# Designing an antibody Fv against an antibiotic biosynthesis monooxygenase family protein from Actinomycetes

Target sequence: MRRRVVDEEEMPVVVFVNKLILTGSPEELEAAYAEVAEFMLTQPGLVRFQFVRSLEHPEVYFNIAEWEDKESLDRSLADPEFHARVSRVFPLIKGDPHVTTVIQRGAPAQV

Starting Fv, numbered sequentially along each chain: VH: QVQLQQPGAELVKPGASVKLSCKASGYISEFDRIHWVKQRPGHGLEWIGEISPSSGITNYNEKIQKKATLTADKSSSTAFMQLSSLTSEDSAVYYCARENFFEYLDVWGAGTTVTVSS VL: DILLTQSPAILSVSPGERVSFSCRASQSIYRQLHWYQQRTNGSPRLLIKYASQLDSGIPSRFSGSGSGTDFTLSINSVESEDIANYYCQQFLALPVTFGSGTKLEIK

Folding the sequences together gives this model.
Amino acid sequence: MRRRVVDEEEMPVVVFVNKLILTGSPEELEAAYAEVAEFMLTQPGLVRFQFVRSLEHPEVYFNIAEWEDKESLDRSLADPEFHARVSRVFPLIKGDPHVTTVIQRGAPAQV
Amino acid sequence: QVQLQQPGAELVKPGASVKLSCKASGYISEFDRIHWVKQRPGHGLEWIGEISPSSGITNYNEKIQKKATLTADKSSSTAFMQLSSLTSEDSAVYYCARENFFEYLDVWGAGTTVTVSS
Amino acid sequence: DILLTQSPAILSVSPGERVSFSCRASQSIYRQLHWYQQRTNGSPRLLIKYASQLDSGIPSRFSGSGSGTDFTLSINSVESEDIANYYCQQFLALPVTFGSGTKLEIK
Repeated sequence: MRRRVVDEEEMPVVVFVNKLILTGSPEELEAAYAEVAEFMLTQPGLVRFQFVRSLEHPEVYFNIAEWEDKESLDRSLADPEFHARVSRVFPLIKGDPHVTTVIQRGAPAQV
Repeated sequence: QVQLQQPGAELVKPGASVKLSCKASGYISEFDRIHWVKQRPGHGLEWIGEISPSSGITNYNEKIQKKATLTADKSSSTAFMQLSSLTSEDSAVYYCARENFFEYLDVWGAGTTVTVSS
Repeated sequence: DILLTQSPAILSVSPGERVSFSCRASQSIYRQLHWYQQRTNGSPRLLIKYASQLDSGIPSRFSGSGSGTDFTLSINSVESEDIANYYCQQFLALPVTFGSGTKLEIK
């Protein structure tokens, strides 16, 4: 039986993980976040993202975003357009952002 | 519990340059940015620019004559602003302030008073 | 640039009075307006973030309201330690801009 682990050269350098606790309207948050995501999708170095909501705790959201490297993330976070868009999100949430490295990645052998 | 430490005063001659320091004590997040704000005697607050100490990325106030160059040293948790070609118009108090990830200035230094003597 | 207009330039009140500070933006800035206090010979101190959110450690006599273009900082019972200049600041767009300030005096 052979197991396939994605080698380090194919893994994203950094993963941005932010836990958001909603303090406002979920509809307003999701709309404001969509505008942030629209900007981020144009940014060099973004691999993919998921903006997800806890099934059990509907006030809890996560943004999970994979970036090719730390420099690409830093450049996008420093962009004035990011500031303008994300500033509409921040009054609606309490956040806990982390930039992380990938320790292990995998996929089932029979994908 | 972050504090920003600035030297109290700098006396400089017209035409010279000065490098102002802003040393953070306590934890500085990789998301934090250091802003620089000018206040002339009897005047309000004027934004100069910002720097991310973790990345070195800067943004400057494009609406004023650029006299400032912002740098940072991660190993010493210190941000710097170099002011060049000084004139009497540059005599002011210069504050540094920490912007957190949520984009507000929650910690301010005591300011450095720069006096450009004629 | 987003211009912030503060009025009046000077407020002169008696201890215990309610006072309100006005800040008007030249265009909508949603809730992206912060308030700072600066005492004589002091550095600015954050009071209110995002128009209405009181910063940690700020006395509850301070409050903020507004959105869009019109914003208000209020002190419901002025104390002598509140003698200061008060500045509004927007962070929606670069350059960051501050209002010209309102000085609070005790008569």

Every structure here is computed, and every verdict on binding comes from prediction rather than measurement.

## Candidate 1: light-chain Y30Q

Light-chain Tyr30, in CDR-L1, rests against target Arg88. With glutamine there, predicted affinity is much lower. The calculation finds no reliable placement for the variant, so any explanation is tentative, but glutamine lacks the broad aromatic face that can support an arginine side chain.

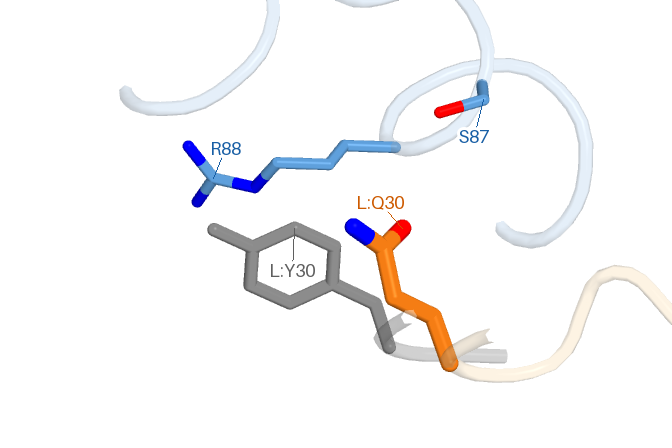
Light-chain Y30Q near target Ser87 and Arg88, with the old side chain gray, the new one orange and target residues blue. Only one of the repeated predictions is pictured each time, with dashes for its possible hydrogen bonds; a bond that most other predictions lack is treated as absent in the text.

## Candidate 2: heavy-chain E30R, S54K and F101V

In the heavy chain, Glu30 (CDR-H1) forms a salt bridge with target Lys70 and touches Val99, while Ser54 (CDR-H2) grazes Lys70. Phe101 (CDR-H3) lies against target Phe16, Phe90 and Pro97.

The combination is strongly disfavored by the calculation, and its binding geometry is uncertain. Two positive charges near a lysine could be repulsive, and valine would fill less of the hydrophobic patch, but these effects cannot be separated.

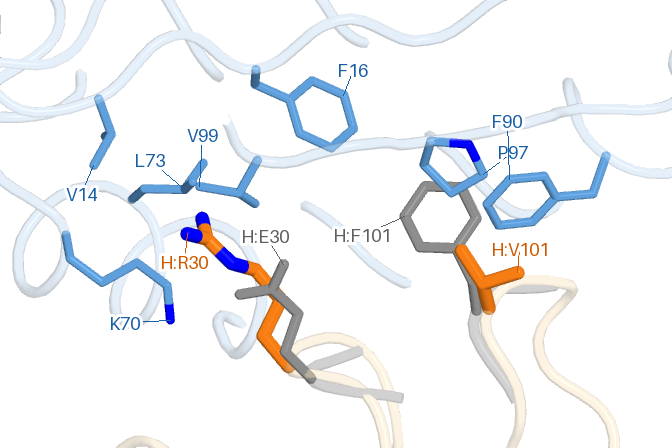
Heavy-chain F101V and E30R, overlaid on the template's pose, with target Phe16, Lys70, Phe90, Pro97 and Val99.

## Candidate 3: heavy-chain F31V and N59K

Heavy-chain Phe31, in CDR-H1, nestles among target Phe16, Leu77, Pro97, His98 and Val99. Heavy-chain Asn59, in CDR-H2, only brushes target Ala78 and Pro80.

Together these substitutions are expected to reduce affinity sharply, and no dependable pose emerges. Valine is probably too small to span the ring's partners, although the new lysine may also contribute.

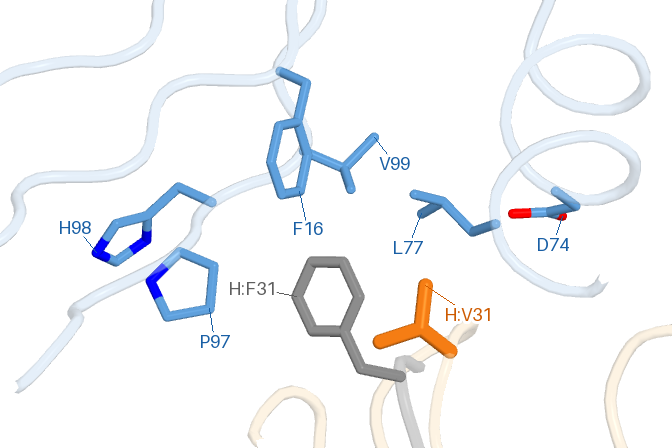
Heavy-chain F31V with target Phe16, Leu77, Pro97, His98 and Val99.

## Candidate 4: light-chain Y30H

Histidine replaces the light-chain tyrosine that leans on target Arg88. This is predicted to be highly deleterious.

His30 still touches Arg88, and light-chain Phe91 gains packing and a backbone hydrogen bond with target His83, so the contacts do not explain the drop. Tyrosine's larger, less polar ring may matter, as neither histidine nor glutamine stands in for it.

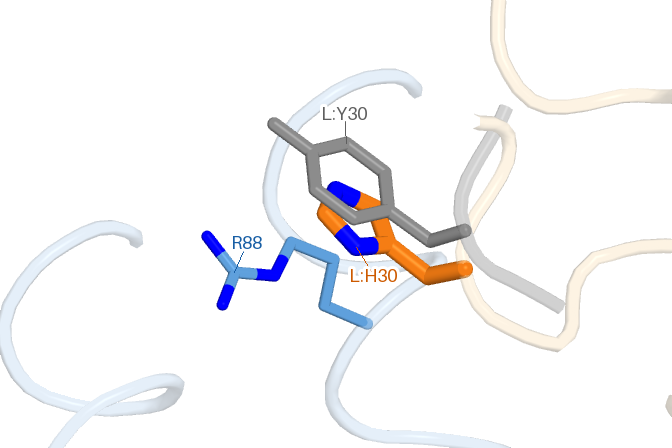
Light-chain Y30H beside target Arg88.

## Candidate 5: heavy-chain S52F

Heavy-chain Ser52, in CDR-H2, has no consistent contact with the target. Phenylalanine here is expected to enhance affinity, and this candidate becomes the template.

The ring reaches target Ala78, and heavy-chain Glu103 gains contact with target Ser87, although heavy-chain Arg33 loses its hydrogen bond to the target's Leu77 backbone. The added packing plausibly outweighs that loss.

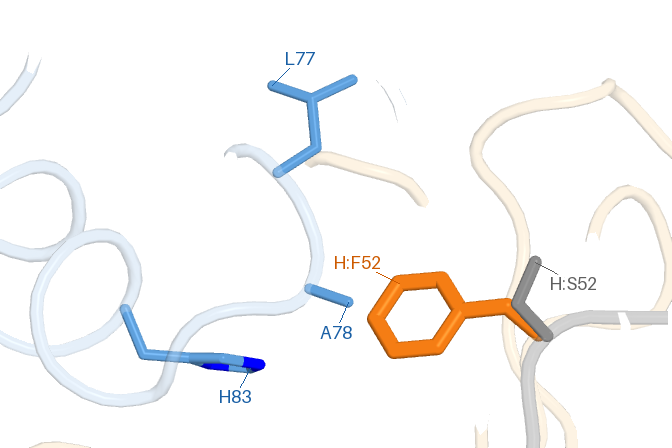
Heavy-chain S52F near target Leu77, Ala78 and His83.

## Candidate 6: heavy-chain E103D and light-chain Y50R

Heavy-chain Glu103, in CDR-H3, hydrogen-bonds to target His83 and lies along His83, Ser87 and Phe90. Light-chain Tyr50, in CDR-L2, covers target Phe90 and Pro91. Predicted affinity is lower for the pair.

The shorter Asp103 scarcely reaches its partners, while Arg50 retains the tyrosine's. Heavy-chain Phe102 leaves target Gly95. Also lost are the salt bridge from light-chain Arg31 to target Glu28 and the hydrogen bond from light-chain Gln53 to the target's Pro91 backbone. Either substitution could be responsible.

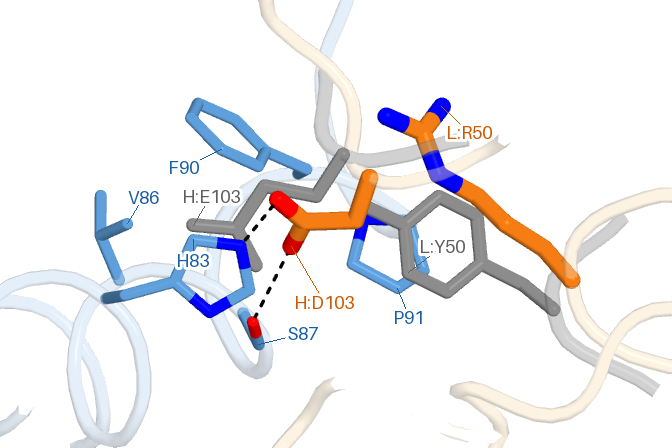
Heavy-chain E103D and light-chain Y50R with target His83, Ser87, Phe90 and Pro91.

## Candidate 7: heavy-chain R33K and E103P, light-chain L92G

In the template, heavy-chain Arg33 (CDR-H1) and Glu103 both hydrogen-bond to target His83. Light-chain Leu92, in CDR-L3, touches target Ala84. The calculation disfavors this trio.

Lys33 only skims His83, and Pro103 keeps just Phe90. Gly92 makes a backbone hydrogen bond to target Ser87, but light-chain Arg31 and Gln53 again lose their polar contacts. Giving up both side-chain bonds to His83 is a plausible cost, though no substitution is isolated.

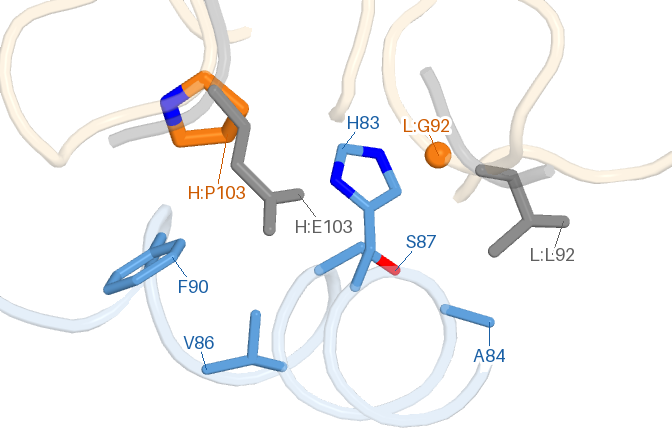
Heavy-chain E103P and light-chain L92G with target His83, Ala84, Ser87 and Phe90.

## Candidate 8: heavy-chain S55D

Heavy-chain Ser55, in CDR-H2, sits against target Asp74. Aspartate is predicted to be severely deleterious, and the modelled complex no longer settles into a trustworthy arrangement. Repulsion between neighboring carboxylates is the likely cause.

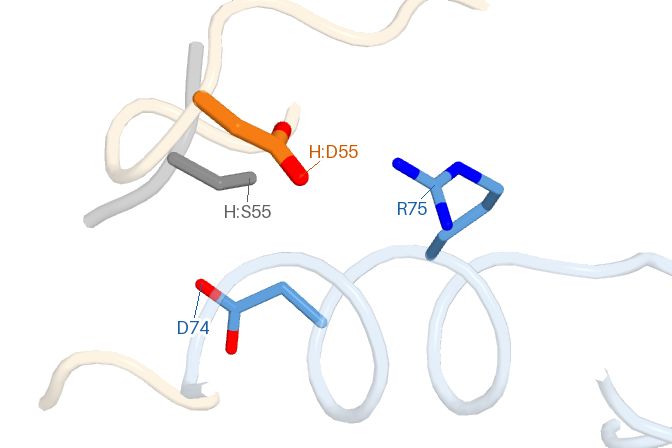
Heavy-chain S55D near target Asp74 and Arg75.

## Candidate 9: heavy-chain F31H

Histidine takes the place of the heavy-chain ring lodged among target Phe16, Leu77 and Pro97 to Val99. Predicted affinity falls.

His31 hydrogen-bonds to the Pro97 backbone but packs against that residue alone. One polar bond apparently cannot repay the loss of broad, mostly hydrophobic contact.

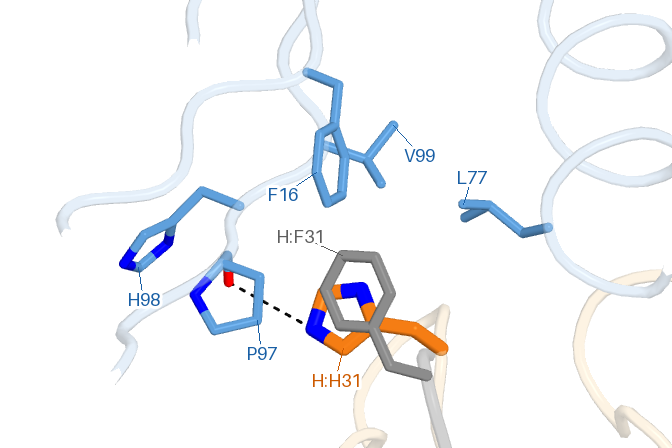
Heavy-chain F31H among target Phe16, Leu77, Pro97, His98 and Val99.

## Candidate 10: heavy-chain E99A and E103Q

Two CDR-H3 glutamates flank target His83: heavy-chain Glu99 grazes it, and Glu103 hydrogen-bonds to it while touching target Ser87 and Phe90. Their joint replacement is predicted to be beneficial and enters the template.

Ala99 makes no lasting contact. Gln103 keeps the glutamate's interactions and adds a hydrogen bond to the His83 backbone, while light-chain Gln32 gains one to Ser87. Glutamine has the same reach and can also donate hydrogen bonds, which may help. So may removing partly buried charge at either position.

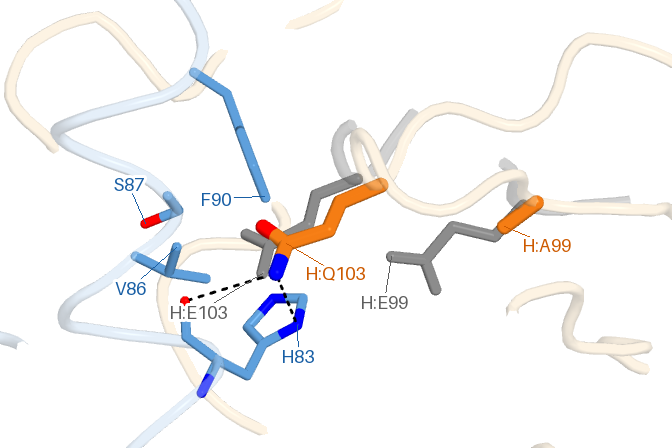
Heavy-chain E103Q and E99A with target His83, Ser87 and Phe90.

## Candidate 11: heavy-chain F52S, light-chain L92G and V96L

Heavy-chain Phe52, which touches target Ala78, returns to serine. In CDR-L3, light-chain Leu92 contacts target Ala84, while Val96 has no regular partner. This set is favored by the calculation and becomes the template.

Ser52 gives up Ala78, and Gly92 and Leu96 make only glancing contacts. Elsewhere, heavy-chain Phe101 gains target Phe82, heavy-chain Phe102 gains Pro97, and light-chain Phe91 shifts its packing from His83 to Ser87. The loops may be seating better, but no single substitution can be credited. L92G also appeared in a disfavored combination, so its partners matter.

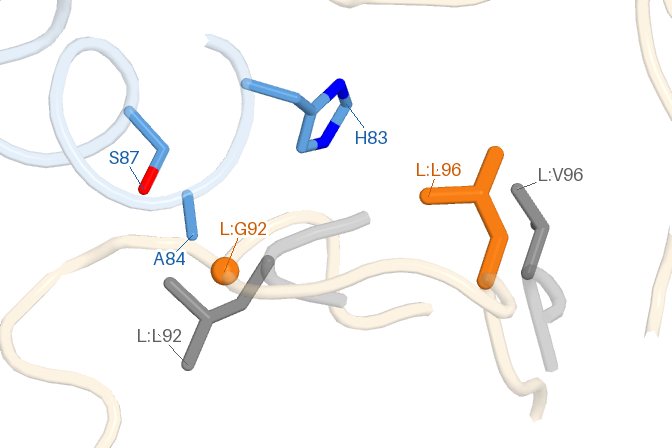
Light-chain L92G and V96L near target His83, Ala84 and Ser87.

## Candidate 12: heavy-chain Q103P

Heavy-chain Gln103 makes two hydrogen bonds with target His83 and also touches Ser87 and Phe90. Proline is expected to reduce affinity.

Only the Phe90 contact survives. The neighboring CDR-H3 phenylalanines swap some partners, and light-chain Arg31 loses its salt bridge. Like aspartate, proline is probably too short here, and it cannot donate a hydrogen bond.

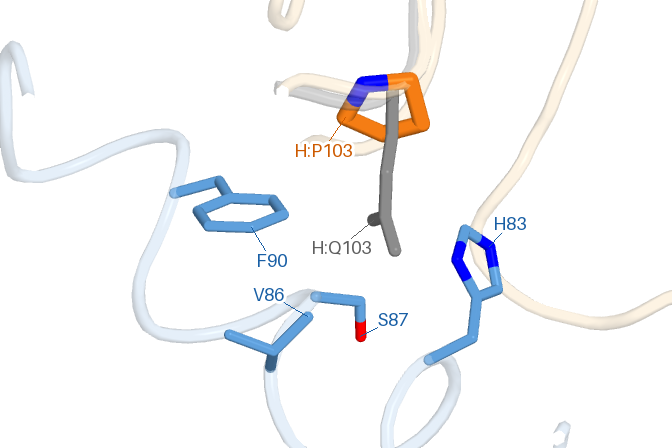
Heavy-chain Q103P with target His83, Ser87 and Phe90.

## Candidate 13: light-chain R31I

Light-chain Arg31, in CDR-L1, pairs with target Glu28 and rests on Pro91. With isoleucine, predicted affinity is lower. The Pro91 contact remains while the salt bridge disappears, suggesting that the charge pair itself is valuable.

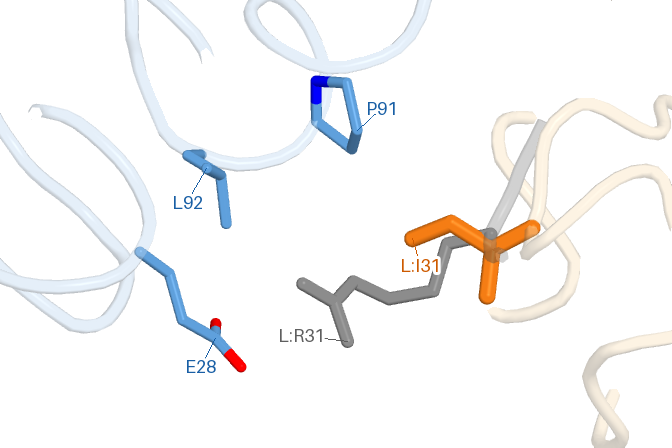
Light-chain R31I near target Glu28, Pro91 and Leu92.

## Candidate 14: heavy-chain F101Y, light-chain Y30M and G92K

Heavy-chain Phe101 is surrounded by target Phe16, Phe82, Phe90 and Pro97. Light-chain Tyr30 now only grazes target Arg88, and Gly92 brushes Ala84 and Ser87. The three substitutions are expected to reduce affinity greatly.

Tyr101 hydrogen-bonds to target Asn18 but loses Phe16 and Phe82, and heavy-chain Gln103 loses its bond to the His83 backbone. Met30 packs against Arg88, while Lys92 makes little contact. The added hydroxyl may pull the ring from its hydrophobic seat, but replacing Tyr30 was costly twice before and could matter here too.

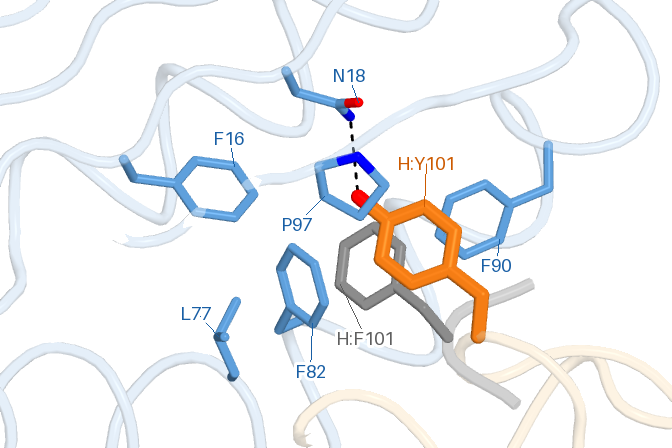
Heavy-chain F101Y with target Phe16, Asn18, Phe82, Phe90 and Pro97.

## Candidate 15: heavy-chain F31W

Tryptophan enlarges the heavy-chain ring that contacts target Phe16, Leu77, Pro97, His98 and Val99. The substitution is predicted to be deleterious.

Trp31 keeps all those partners and adds a hydrogen bond to the Pro97 backbone. However, heavy-chain Phe101 loses target Phe16 and Phe82, suggesting that the bulkier ring crowds its neighbor.

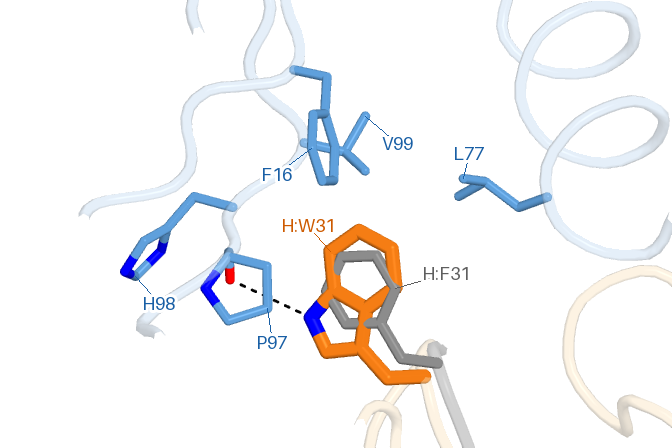
Heavy-chain F31W among target Phe16, Leu77, Pro97, His98 and Val99.

## The final design and what the target wants

Candidate 11 is the best overall, with a confidently modelled interface and much higher predicted affinity than the starting Fv. It carries heavy-chain E99A and E103Q and light-chain L92G and V96L, with heavy-chain position 52 back at serine.

Final sequence: VH: QVQLQQPGAELVKPGASVKLSCKASGYISEFDRIHWVKQRPGHGLEWIGEISPSSGITNYNEKIQKKATLTADKSSSTAFMQLSSLTSEDSAVYYCARANFFQYLDVWGAGTTVTVSS VL: DILLTQSPAILSVSPGERVSFSCRASQSIYRQLHWYQQRTNGSPRLLIKYASQLDSGIPSRFSGSGSGTDFTLSINSVESEDIANYYCQQFGALPLTFGSGTKLEIK

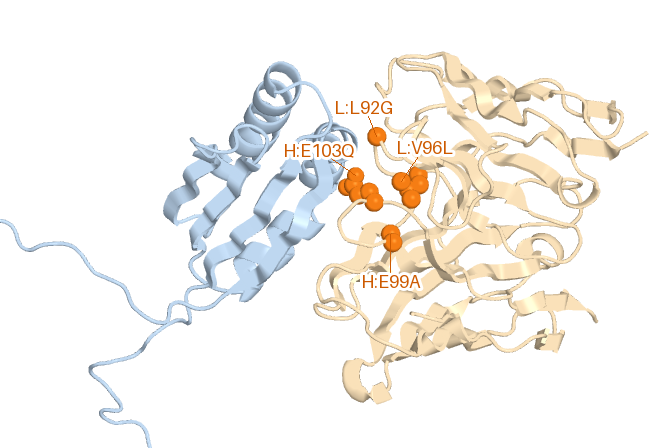
The final complex, with the target pale blue, the binder pale orange and side chains that differ from the start as orange spheres.

The predictions favor a hydrophobic core in which heavy-chain Phe31, Phe101 and Phe102 cover the target surface around Phe16, Leu77, Phe82, Phe90 and Pro97. Position 31 prefers phenylalanine to both a more polar ring and a larger one, even when those add a hydrogen bond. The case for phenylalanine at 101 rests on combined substitutions.

Along the target helix bearing His83 and Ser87, the calculation favors a long, hydrogen-bonding side chain at heavy-chain 103, with glutamine alongside Ala99 faring best. At the rim, it favors light-chain Arg31 opposite target Glu28 and light-chain Tyr30 near Arg88. The favored designs also retain light-chain Tyr50 over target Phe90 and Pro91, and heavy-chain Glu30 opposite Lys70.

The predictions argue against an acid at heavy-chain 55 beside target Asp74, proline at heavy-chain 103 and, less certainly, positive charges facing target Lys70. They also discourage gaining an isolated hydrogen bond at the expense of the aromatic core's packing.